# Mutating an antibody Fv against a DUF732 domain-containing protein

A lysine at the end of a helix is the most distinctive residue of this site on the target, a DUF732 domain-containing protein. The starting antibody surrounds it with aromatic rings, carbonyl oxygens and a glutamate. Every structure and binding outcome here comes from a model, not from a measurement.

Target sequence: MKLIARTAAAAVLLSLPMTLAACGGGGSKPSKADAATGYAKIMQSKGISSSVANKVATCTLDKTYDKLSAKTLNAMKSGSSSSKGDAKDETTLKNATTTCATAAVKGS

Starting Fv: VH: EVQLVESGGGLVQPGGSLRLSCAASGYTISNYPTHWVRQAPGKGLEWVGYNLPLILNENYNEKFKGRFTISSDKSKNTAYLQMNSLRAEDTAVYYCSRTTEYWAFDYWGQGTLVTVSS VL: DIQMTQSPSSLSASVGDRVTITCRASQAIDDELAWYQQKPGKAPKLLIYSASTLQTGVPSRFSGSGSGTDFTLTISSLQPEDFATYYCQEGYSSPFTFGQGTKVEIK

This is the structural model for those sequences.
Amino acid sequence: MKLIARTAAAAVLLSLPMTLAACGGGGSKPSKADAATGYAKIMQSKGISSSVANKVATCTLDKTYDKLSAKTLNAMKSGSSSSKGDAKDETTLKNATTTCATAAVKGS
Amino acid sequence: EVQLVESGGGLVQPGGSLRLSCAASGYTISNYPTHWVRQAPGKGLEWVGYNLPLILNENYNEKFKGRFTISSDKSKNTAYLQMNSLRAEDTAVYYCSRTTEYWAFDYWGQGTLVTVSS
Amino acid sequence: DIQMTQSPSSLSASVGDRVTITCRASQAIDDELAWYQQKPGKAPKLLIYSASTLQTGVPSRFSGSGSGTDFTLTISSLQPEDFATYYCQEGYSSPFTFGQGTKVEIK
Repeated sequence: MKLIARTAAAAVLLSLPMTLAACGGGGSKPSKADAATGYAKIMQSKGISSSVANKVATCTLDKTYDKLSAKTLNAMKSGSSSSKGDAKDETTLKNATTTCATAAVKGS
Repeated sequence: EVQLVESGGGLVQPGGSLRLSCAASGYTISNYPTHWVRQAPGKGLEWVGYNLPLILNENYNEKFKGRFTISSDKSKNTAYLQMNSLRAEDTAVYYCSRTTEYWAFDYWGQGTLVTVSS
Repeated sequence: DIQMTQSPSSLSASVGDRVTITCRASQAIDDELAWYQQKPGKAPKLLIYSASTLQTGVPSRFSGSGSGTDFTLTISSLQPEDFATYYCQEGYSSPFTFGQGTKVEIK
């Protein structure tokens, strides 16, 4: 009951759109580094500083790379919020992004 | 219930300064981008900038950078817009609002009028 | 910077009419577009986000469509309370920008 409401903070940082219609696969998995670089670009497009965006993106991919679908990882790699990830990955990504955003503030 | 209430508007002379407040209730202000958006009389909406305390981030429309600063006080659940070197063209209703993960403005205050006139 | 251009700037319509307002982005913004209604003396009110998702509490006569650069707000049967100015807004990249507005007048 209180879990989702208390972790809603990550929702603001999640700029990657998600879709339920994930048929047709996502191709091969990109590297962790390429996905992290692209995810940081998405955050920067919303006005988040490059220092914070890079820290959050690197941390997020370190925690989630093995859990996320190729579709979501390629959407991250694209560096554009116009690419869509797999809706099945939304909770995993939101939770990791929240954890990593908290860590980035402490490291500042 | 989410609510935003602006205050601090009024009449100020050109070159003057004014600080606007945006008191939030029903949510924790530091977890969402708090934006300021202004509207000159009879005109459209113009984005000023935002502050996101969760990650110590702020971002401004370049038009206002250097004159306007957005900050917050977590203990009061309140955001601020500090406006310096005010000009007649800064006369507008100033709204505070927040965005969601979809970067849409889901809640707005009722606005506070700033008039810059001799 | 992304420029948002609305059309028309104003229109007059009768109660019951279908009203269509368009918004064009100067570059592709996928579905990261929102629509707002603003009545005189009031703050804007969110109607539609993500191009086509209806905000909670907004009447179903409002709908949005489009992606990329071309977007449409439709009011299927205009009501007296729909007299207002309507704005589109892109959430794709900073600086976030609004269209210039469309004033809807009830005949």

Numbering runs sequentially along each chain, not by an antibody scheme. Antibody residues are labelled heavy-chain or light-chain; all others belong to the target, including that lysine, Lys46. Each mutant is compared with the parent sequence, the best design up to that point.

## CDR-H2 and CDR-L3

For heavy-chain L54H+L56N+T100V with light-chain Y92F, predicted affinity rises relative to the parent sequence. Heavy-chain Leu54 only grazes the target, whereas histidine rests against Ala9 and hydrogen-bonds to Thr102. Heavy-chain Asn56 loosens a contact with Val105, and heavy-chain position 100 stays out of contact. Light-chain Phe92 loses the hydrogen bond to Ser80 but keeps its backbone bond to Lys46. The histidine plausibly helps, though no mutation is isolated. All four carry forward.

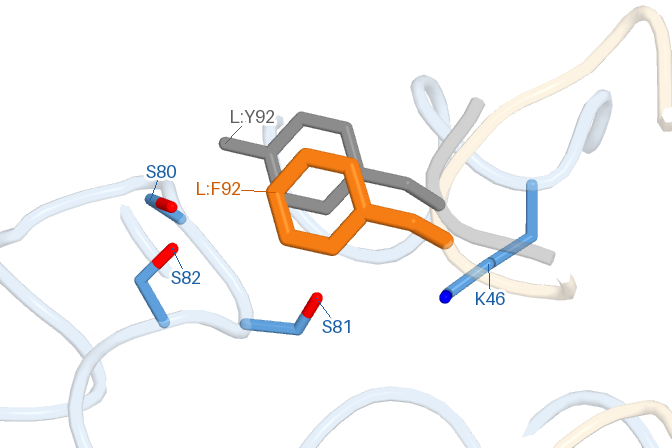
Light-chain Y92F near Lys46 and Ser80, with the old side chain gray, the new one orange and target residues blue. Dashes in these pictures mark polar contacts in a single prediction; the text follows the consensus of the predictions, so the two can differ.

Light-chain F92V+S94N is modelled next, and it appears to impair binding severely. The parent's backbone at these positions hydrogen-bonds to Lys46 and Ser45. The mutant cannot be placed reliably, perhaps because the new side chains alter the loop shape that presents those backbone atoms.

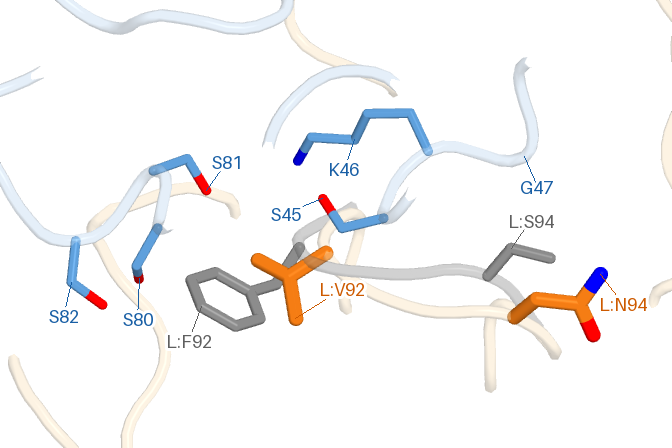
Light-chain F92V+S94N laid onto the parent's pose, near Ser45 and Lys46.

Heavy-chain L52F is judged equivalent to the parent in predicted binding. The leucine has no lasting contact, while the larger ring reaches Ala10, Val12 and Leu13. That hydrophobic match is not enough to change the parent.

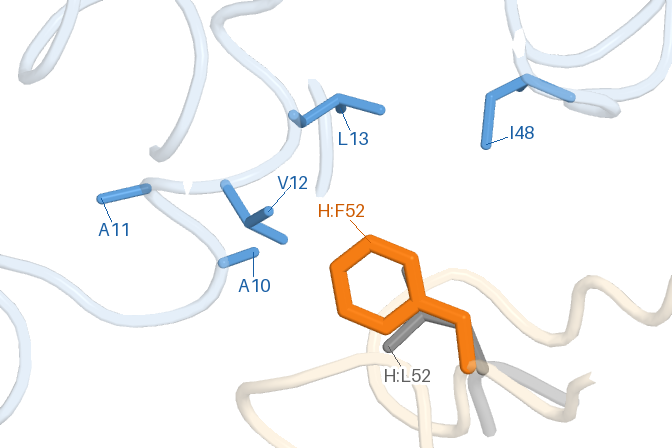
Heavy-chain L52F beside Ala10, Val12 and Leu13.

## The surroundings of Lys46

The predicted outcome of heavy-chain E101D with light-chain D30S+E32L+G91E is a large loss of binding. In the parent, heavy-chain Glu101 pairs with Lys94, light-chain Asp30 with Lys84, and light-chain Glu32 with Lys46, which also bonds to the light-chain Gly91 backbone. Shortening or removing acids and enlarging the glycine could disturb any of these, but the mutant's position is too uncertain to say which.

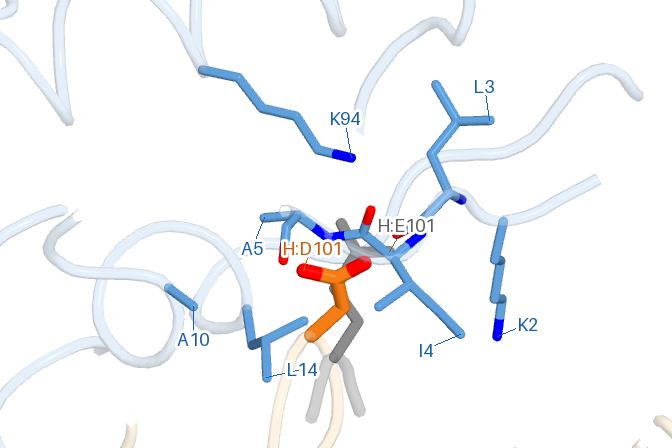
Heavy-chain E101D laid onto the parent's pose, near Leu14 and Lys94.

I'd call heavy-chain Y50F+L52I with light-chain F92P+S94P a heavy loser for predicted binding. No dependable complex emerges. Heavy-chain Phe50 lacks the hydroxyl that bonds to the Lys46 backbone. Proline restricts backbone shape and has no amide hydrogen, so it probably suits a loop that binds through its backbone poorly.

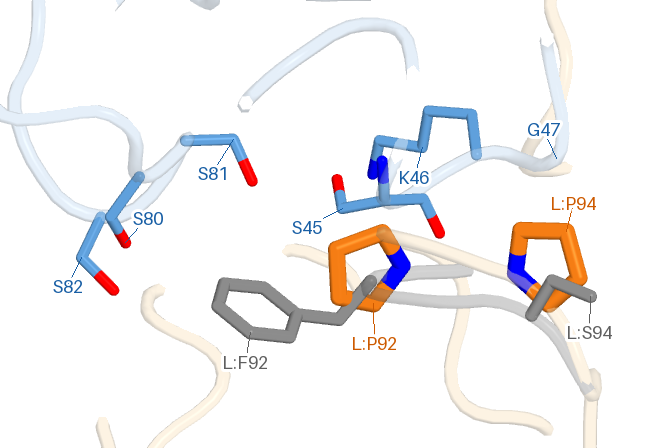
Light-chain F92P+S94P laid onto the parent's pose, near Ser45 and Lys46.

For light-chain S93K, computed affinity stays level. Serine and lysine both lie against Ser45, and the added charge finds no partner. The parent is unchanged.

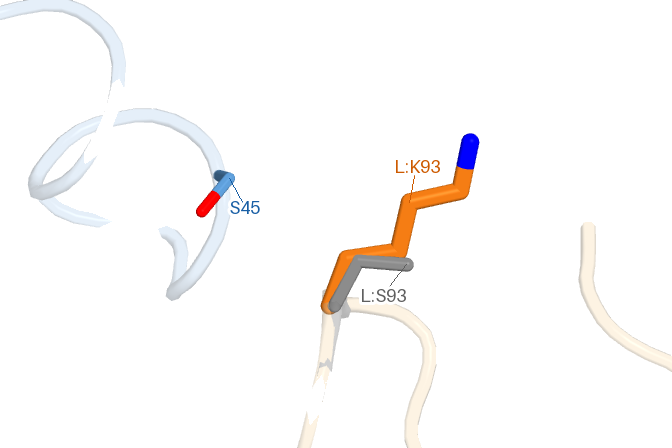
Light-chain S93K next to Ser45.

## Aromatic side chains and their neighbors

Heavy-chain Y102W+W103D appears, in the model, to impair binding. Heavy-chain position 102 trades Lys2 for Leu14 and Lys46. Heavy-chain Trp103 had lain against Lys46, but aspartate makes no lasting contact, and the Lys94 salt bridge also disappears. An acid near a lysine is apparently no automatic substitute for a ring that covers it.

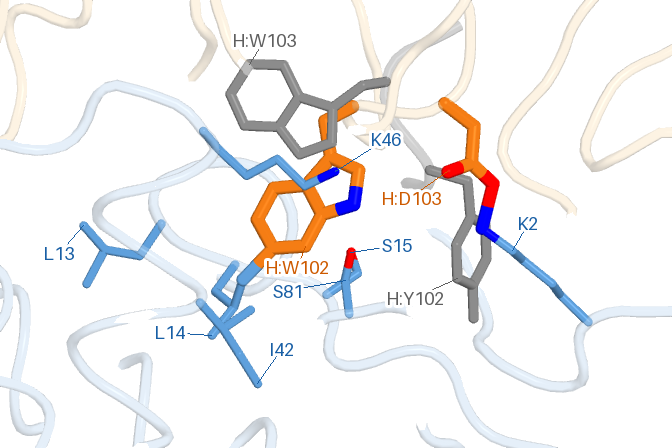
Heavy-chain Y102W+W103D near Lys2, Leu14 and Lys46, with the parent laid onto the new pose.

Light-chain F92M+F96S is judged worse in predicted binding. Light-chain Phe96 flanks Lys46, whereas serine loses touch with the target. The antibody docks differently, with light-chain Met92 against Ala96 instead of bonded to Lys46. This suggests that one or both rings help set the orientation.

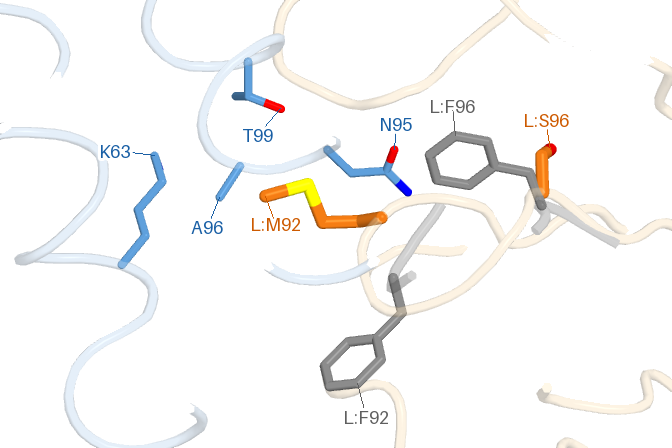
Light-chain F92M+F96S near Asn95 and Ala96, with the parent laid onto the new pose.

The computed outcome of heavy-chain Y102L with light-chain D30E is a steep loss of binding. The parent's tyrosine touches Lys2, and its aspartate meets Ser82 and Lys84. The mutant has no trustworthy placement, and those modest contacts do not explain so large a drop.

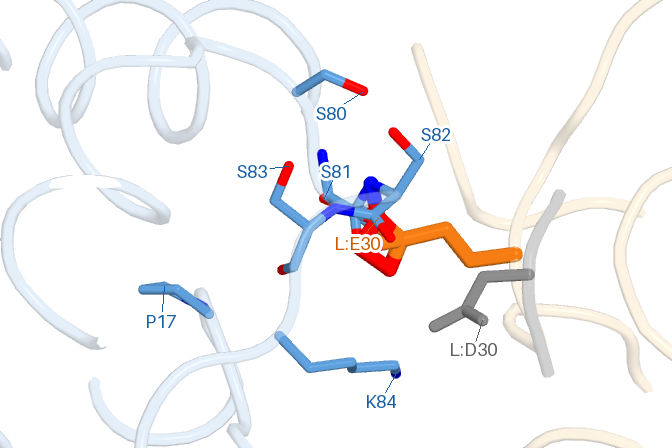
Light-chain D30E near Ser82 and Lys84.

I'd call heavy-chain Y50G a major loser for predicted binding. Glycine removes both the ring and its hydrogen bond to the Lys46 backbone. Light-chain Asp31 also loses Lys84, and light-chain Glu32 loses Ser81. This single mutation suggests that the tyrosine steadies the interface well beyond its own contact.

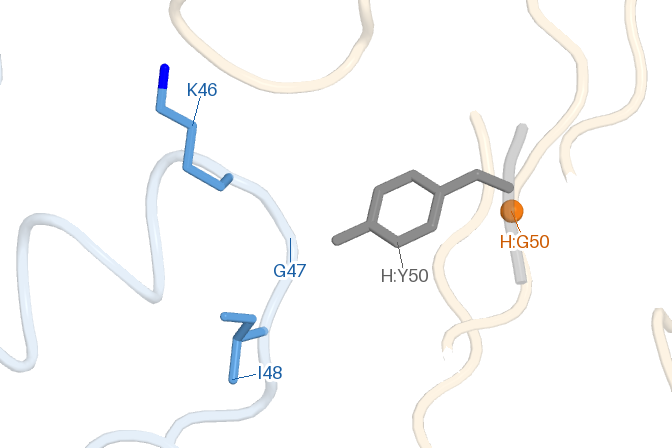
Heavy-chain Y50G beside Lys46, Gly47 and Ile48.

## Salt bridges and backbone bonds

For heavy-chain N31L+H54L+E101S with light-chain E32W, predicted affinity stays level. Heavy-chain position 31 shifts from Ala8 to Ala5, heavy-chain Leu54 gives up the Thr102 bond, and heavy-chain Ser101 loses the Lys94 salt bridge. Light-chain Trp32 replaces the Lys46 salt bridge with contact across Ser15, Pro17, Lys46 and Ser81, bonding to the Ser81 backbone. Its broad surface may offset the losses, but the parent stays.

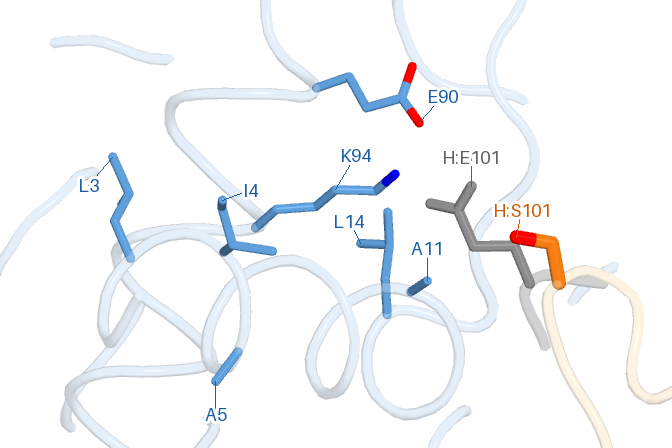
Heavy-chain E101S near Ala11 and Lys94.

Heavy-chain E101Y appears to leave modelled binding unaffected. The Lys94 salt bridge goes, the new ring only brushes Ala11, Val12 and Leu14, and heavy-chain Tyr32 picks up Val12. The bridge therefore seems replaceable, although the glutamate remains in the parent.

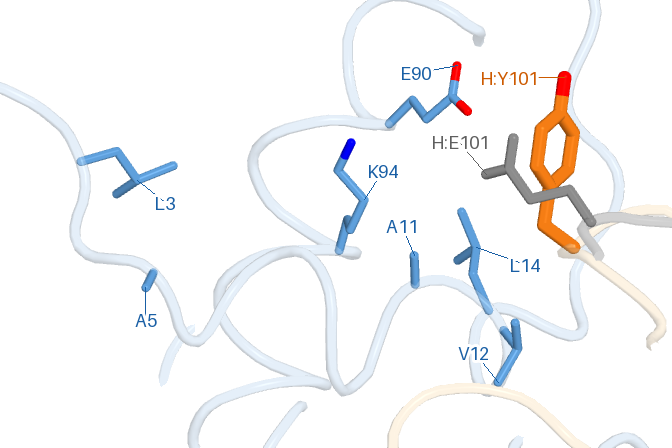
Heavy-chain E101Y near Ala11, Val12, Leu14 and Lys94.

Heavy-chain N57L with light-chain D30N is judged far worse in predicted binding, and its placement is unresolved. Heavy-chain Asn57 hydrogen-bonds to the backbones of Gly47 and Ser49, which a leucine side chain cannot do. Light-chain Asn30 lacks the charge that paired with Lys84. Exposed loop backbone needs polar partners, so the leucine is a plausible cause, though it is not tested alone.

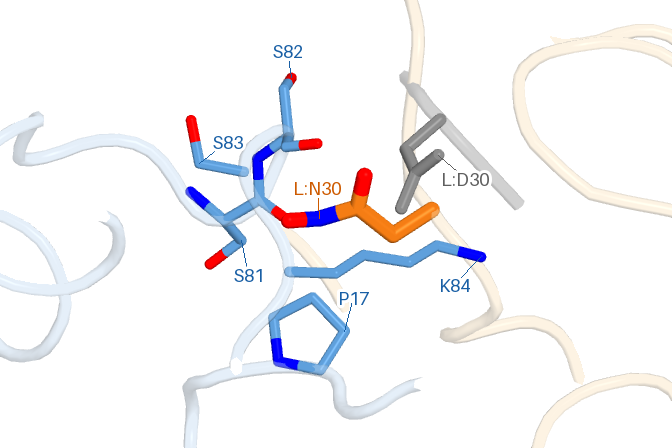
Light-chain D30N near Ser82 and Lys84.

## The hydrophobic patch and the serine loop

The predicted outcome of heavy-chain L52F with light-chain S93K is a gain in binding. The phenylalanine again reaches Val12 and Leu13, which leucine does not hold, while the lysine keeps the Ser45 contact. Each was neutral alone, so small benefits may be adding up; the contacts show no direct cooperation. Both enter the parent sequence.

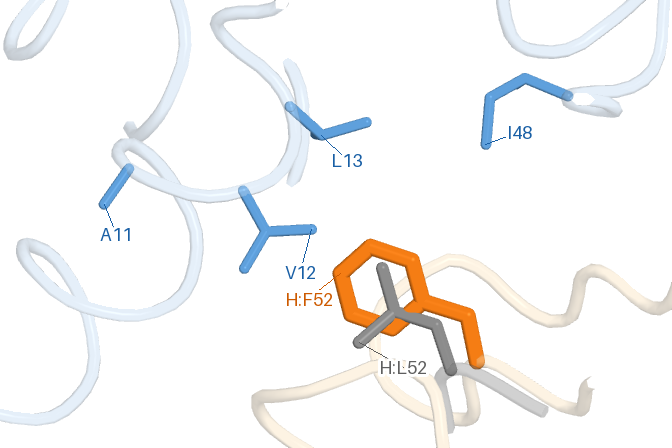
Heavy-chain L52F beside Val12, Leu13 and Ile48.

I'd call heavy-chain Y32L with light-chain F96L a severe loser for predicted binding. The parent's rings touch Ala8 and Lys46 respectively, and the mutant has no convincing docked position. Both replacements tried at light-chain position 96 occur in weaker mutants, hinting that Lys46 prefers a flat aromatic face there.

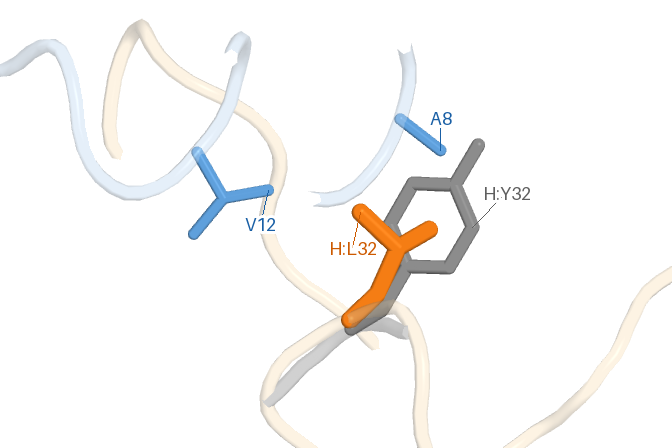
Heavy-chain Y32L laid onto the parent's pose, near Ala8 and Val12.

For light-chain D30S, predicted affinity rises. Serine keeps the Ser82 contact and gives up the Lys84 salt bridge, so the contacts alone do not explain the gain. Light-chain Asp31 already pairs with Lys84, perhaps making a second acid redundant. The earlier loss in a mutant containing light-chain D30S thus probably came from its companions. The serine carries forward.

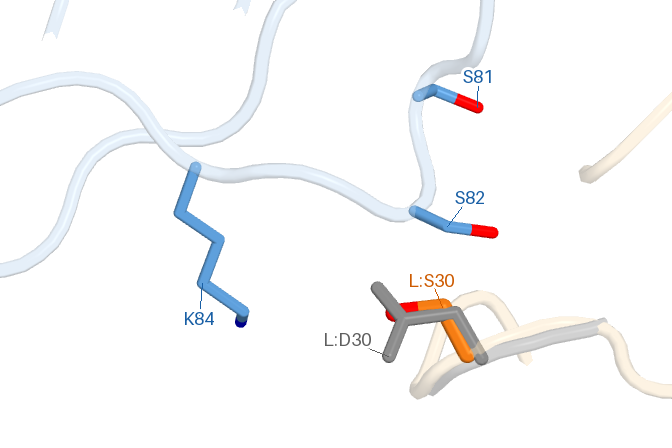
Light-chain D30S near Ser81, Ser82 and Lys84.

Heavy-chain P33I+I55F with light-chain D31V+G91F appears to impair modelled binding. Heavy-chain Ile33 still touches Val12, and light-chain Phe91 keeps the backbone bond to Lys46. Heavy-chain Phe55 exchanges Ile48 for Ala101, while light-chain Val31 touches Lys84 without balancing its charge. Heavy-chain His54 loses Thr102 and meets Val105. New bonds to the Ile48 and Val12 backbones apparently fail to compensate.

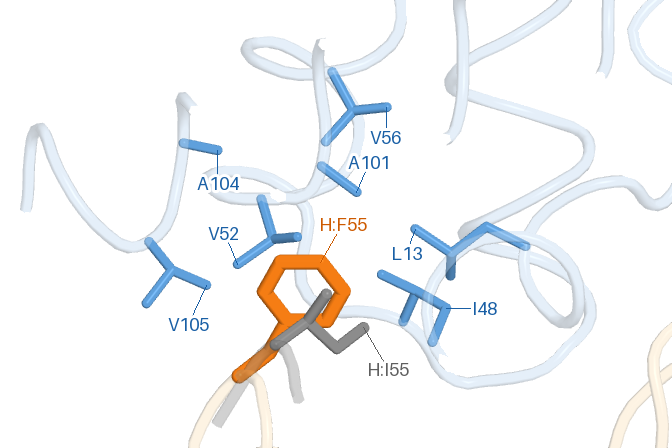
Heavy-chain I55F among Leu13, Ile48, Val52, Ala101 and Val105.

Heavy-chain Y32L+Y50V+N57D with light-chain E32S is judged far worse in predicted binding. Heavy-chain position 32 has no firm contact before or after. Heavy-chain Val50 loses the tyrosine's bonds to the Lys46 and Gly47 backbones, and heavy-chain Asp57 holds Ser49 but releases Gly47. Light-chain Ser32 loses both Lys46 and Ser81. Heavy-chain Phe52 slides from Leu13 toward Gly47 and Ile48, consistent with a loosened grip around Lys46.

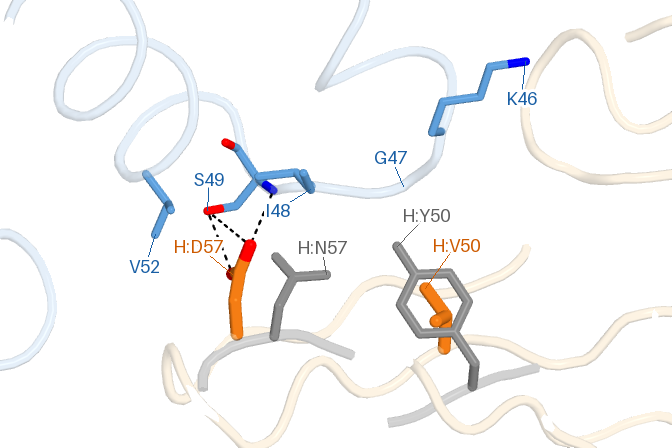
Heavy-chain Y50V+N57D near Lys46, Gly47, Ile48 and Ser49.

## The whole interface

The best design carries heavy-chain L52F+L54H+L56N+T100V and light-chain D30S+Y92F+S93K. It is predicted to bind far better than the starting antibody, with a confidently modelled interface.

Final Fv: VH: EVQLVESGGGLVQPGGSLRLSCAASGYTISNYPTHWVRQAPGKGLEWVGYNFPHINNENYNEKFKGRFTISSDKSKNTAYLQMNSLRAEDTAVYYCSRTVEYWAFDYWGQGTLVTVSS VL: DIQMTQSPSSLSASVGDRVTITCRASQAISDELAWYQQKPGKAPKLLIYSASTLQTGVPSRFSGSGSGTDFTLTISSLQPEDFATYYCQEGFKSPFTFGQGTKVEIK

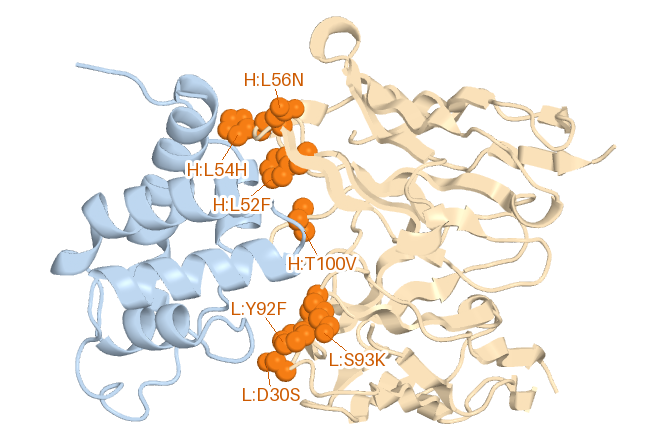
The final complex, with the target pale blue, the antibody pale orange and side chains that differ from the start as orange spheres.

The predictions favor keeping Lys46 enclosed. Heavy-chain Trp103 and light-chain Phe96 supply aromatic walls, the backbones of light-chain Gly91 and Phe92 accept hydrogen bonds, and light-chain Glu32 supplies opposite charge, although tryptophan is tolerated there in one combination. The target backbone from Ser45 to Ser49 calls for polar partners: heavy-chain Tyr50, heavy-chain Asn57 and the light-chain Ser94 backbone. Of these, the tyrosine has the most direct support.

On the patch formed by Val12, Leu13, Ile48, Val52 and Val105, the predictions favor hydrophobic heavy-chain Phe52 and Ile55, with heavy-chain His54 bonding to Thr102 at the edge. Light-chain Lys93 helps only alongside that phenylalanine. Near Lys84 they favor a small, neutral light-chain Ser30 beside acidic light-chain Asp31, while the Lys94 salt bridge looks optional.

They disfavor shrinking heavy-chain Tyr50 and, on evidence from combined mutations, removing the rings around Lys46, putting prolines in the light-chain loop that meets it, or replacing polar partners of the target backbone with hydrophobic side chains.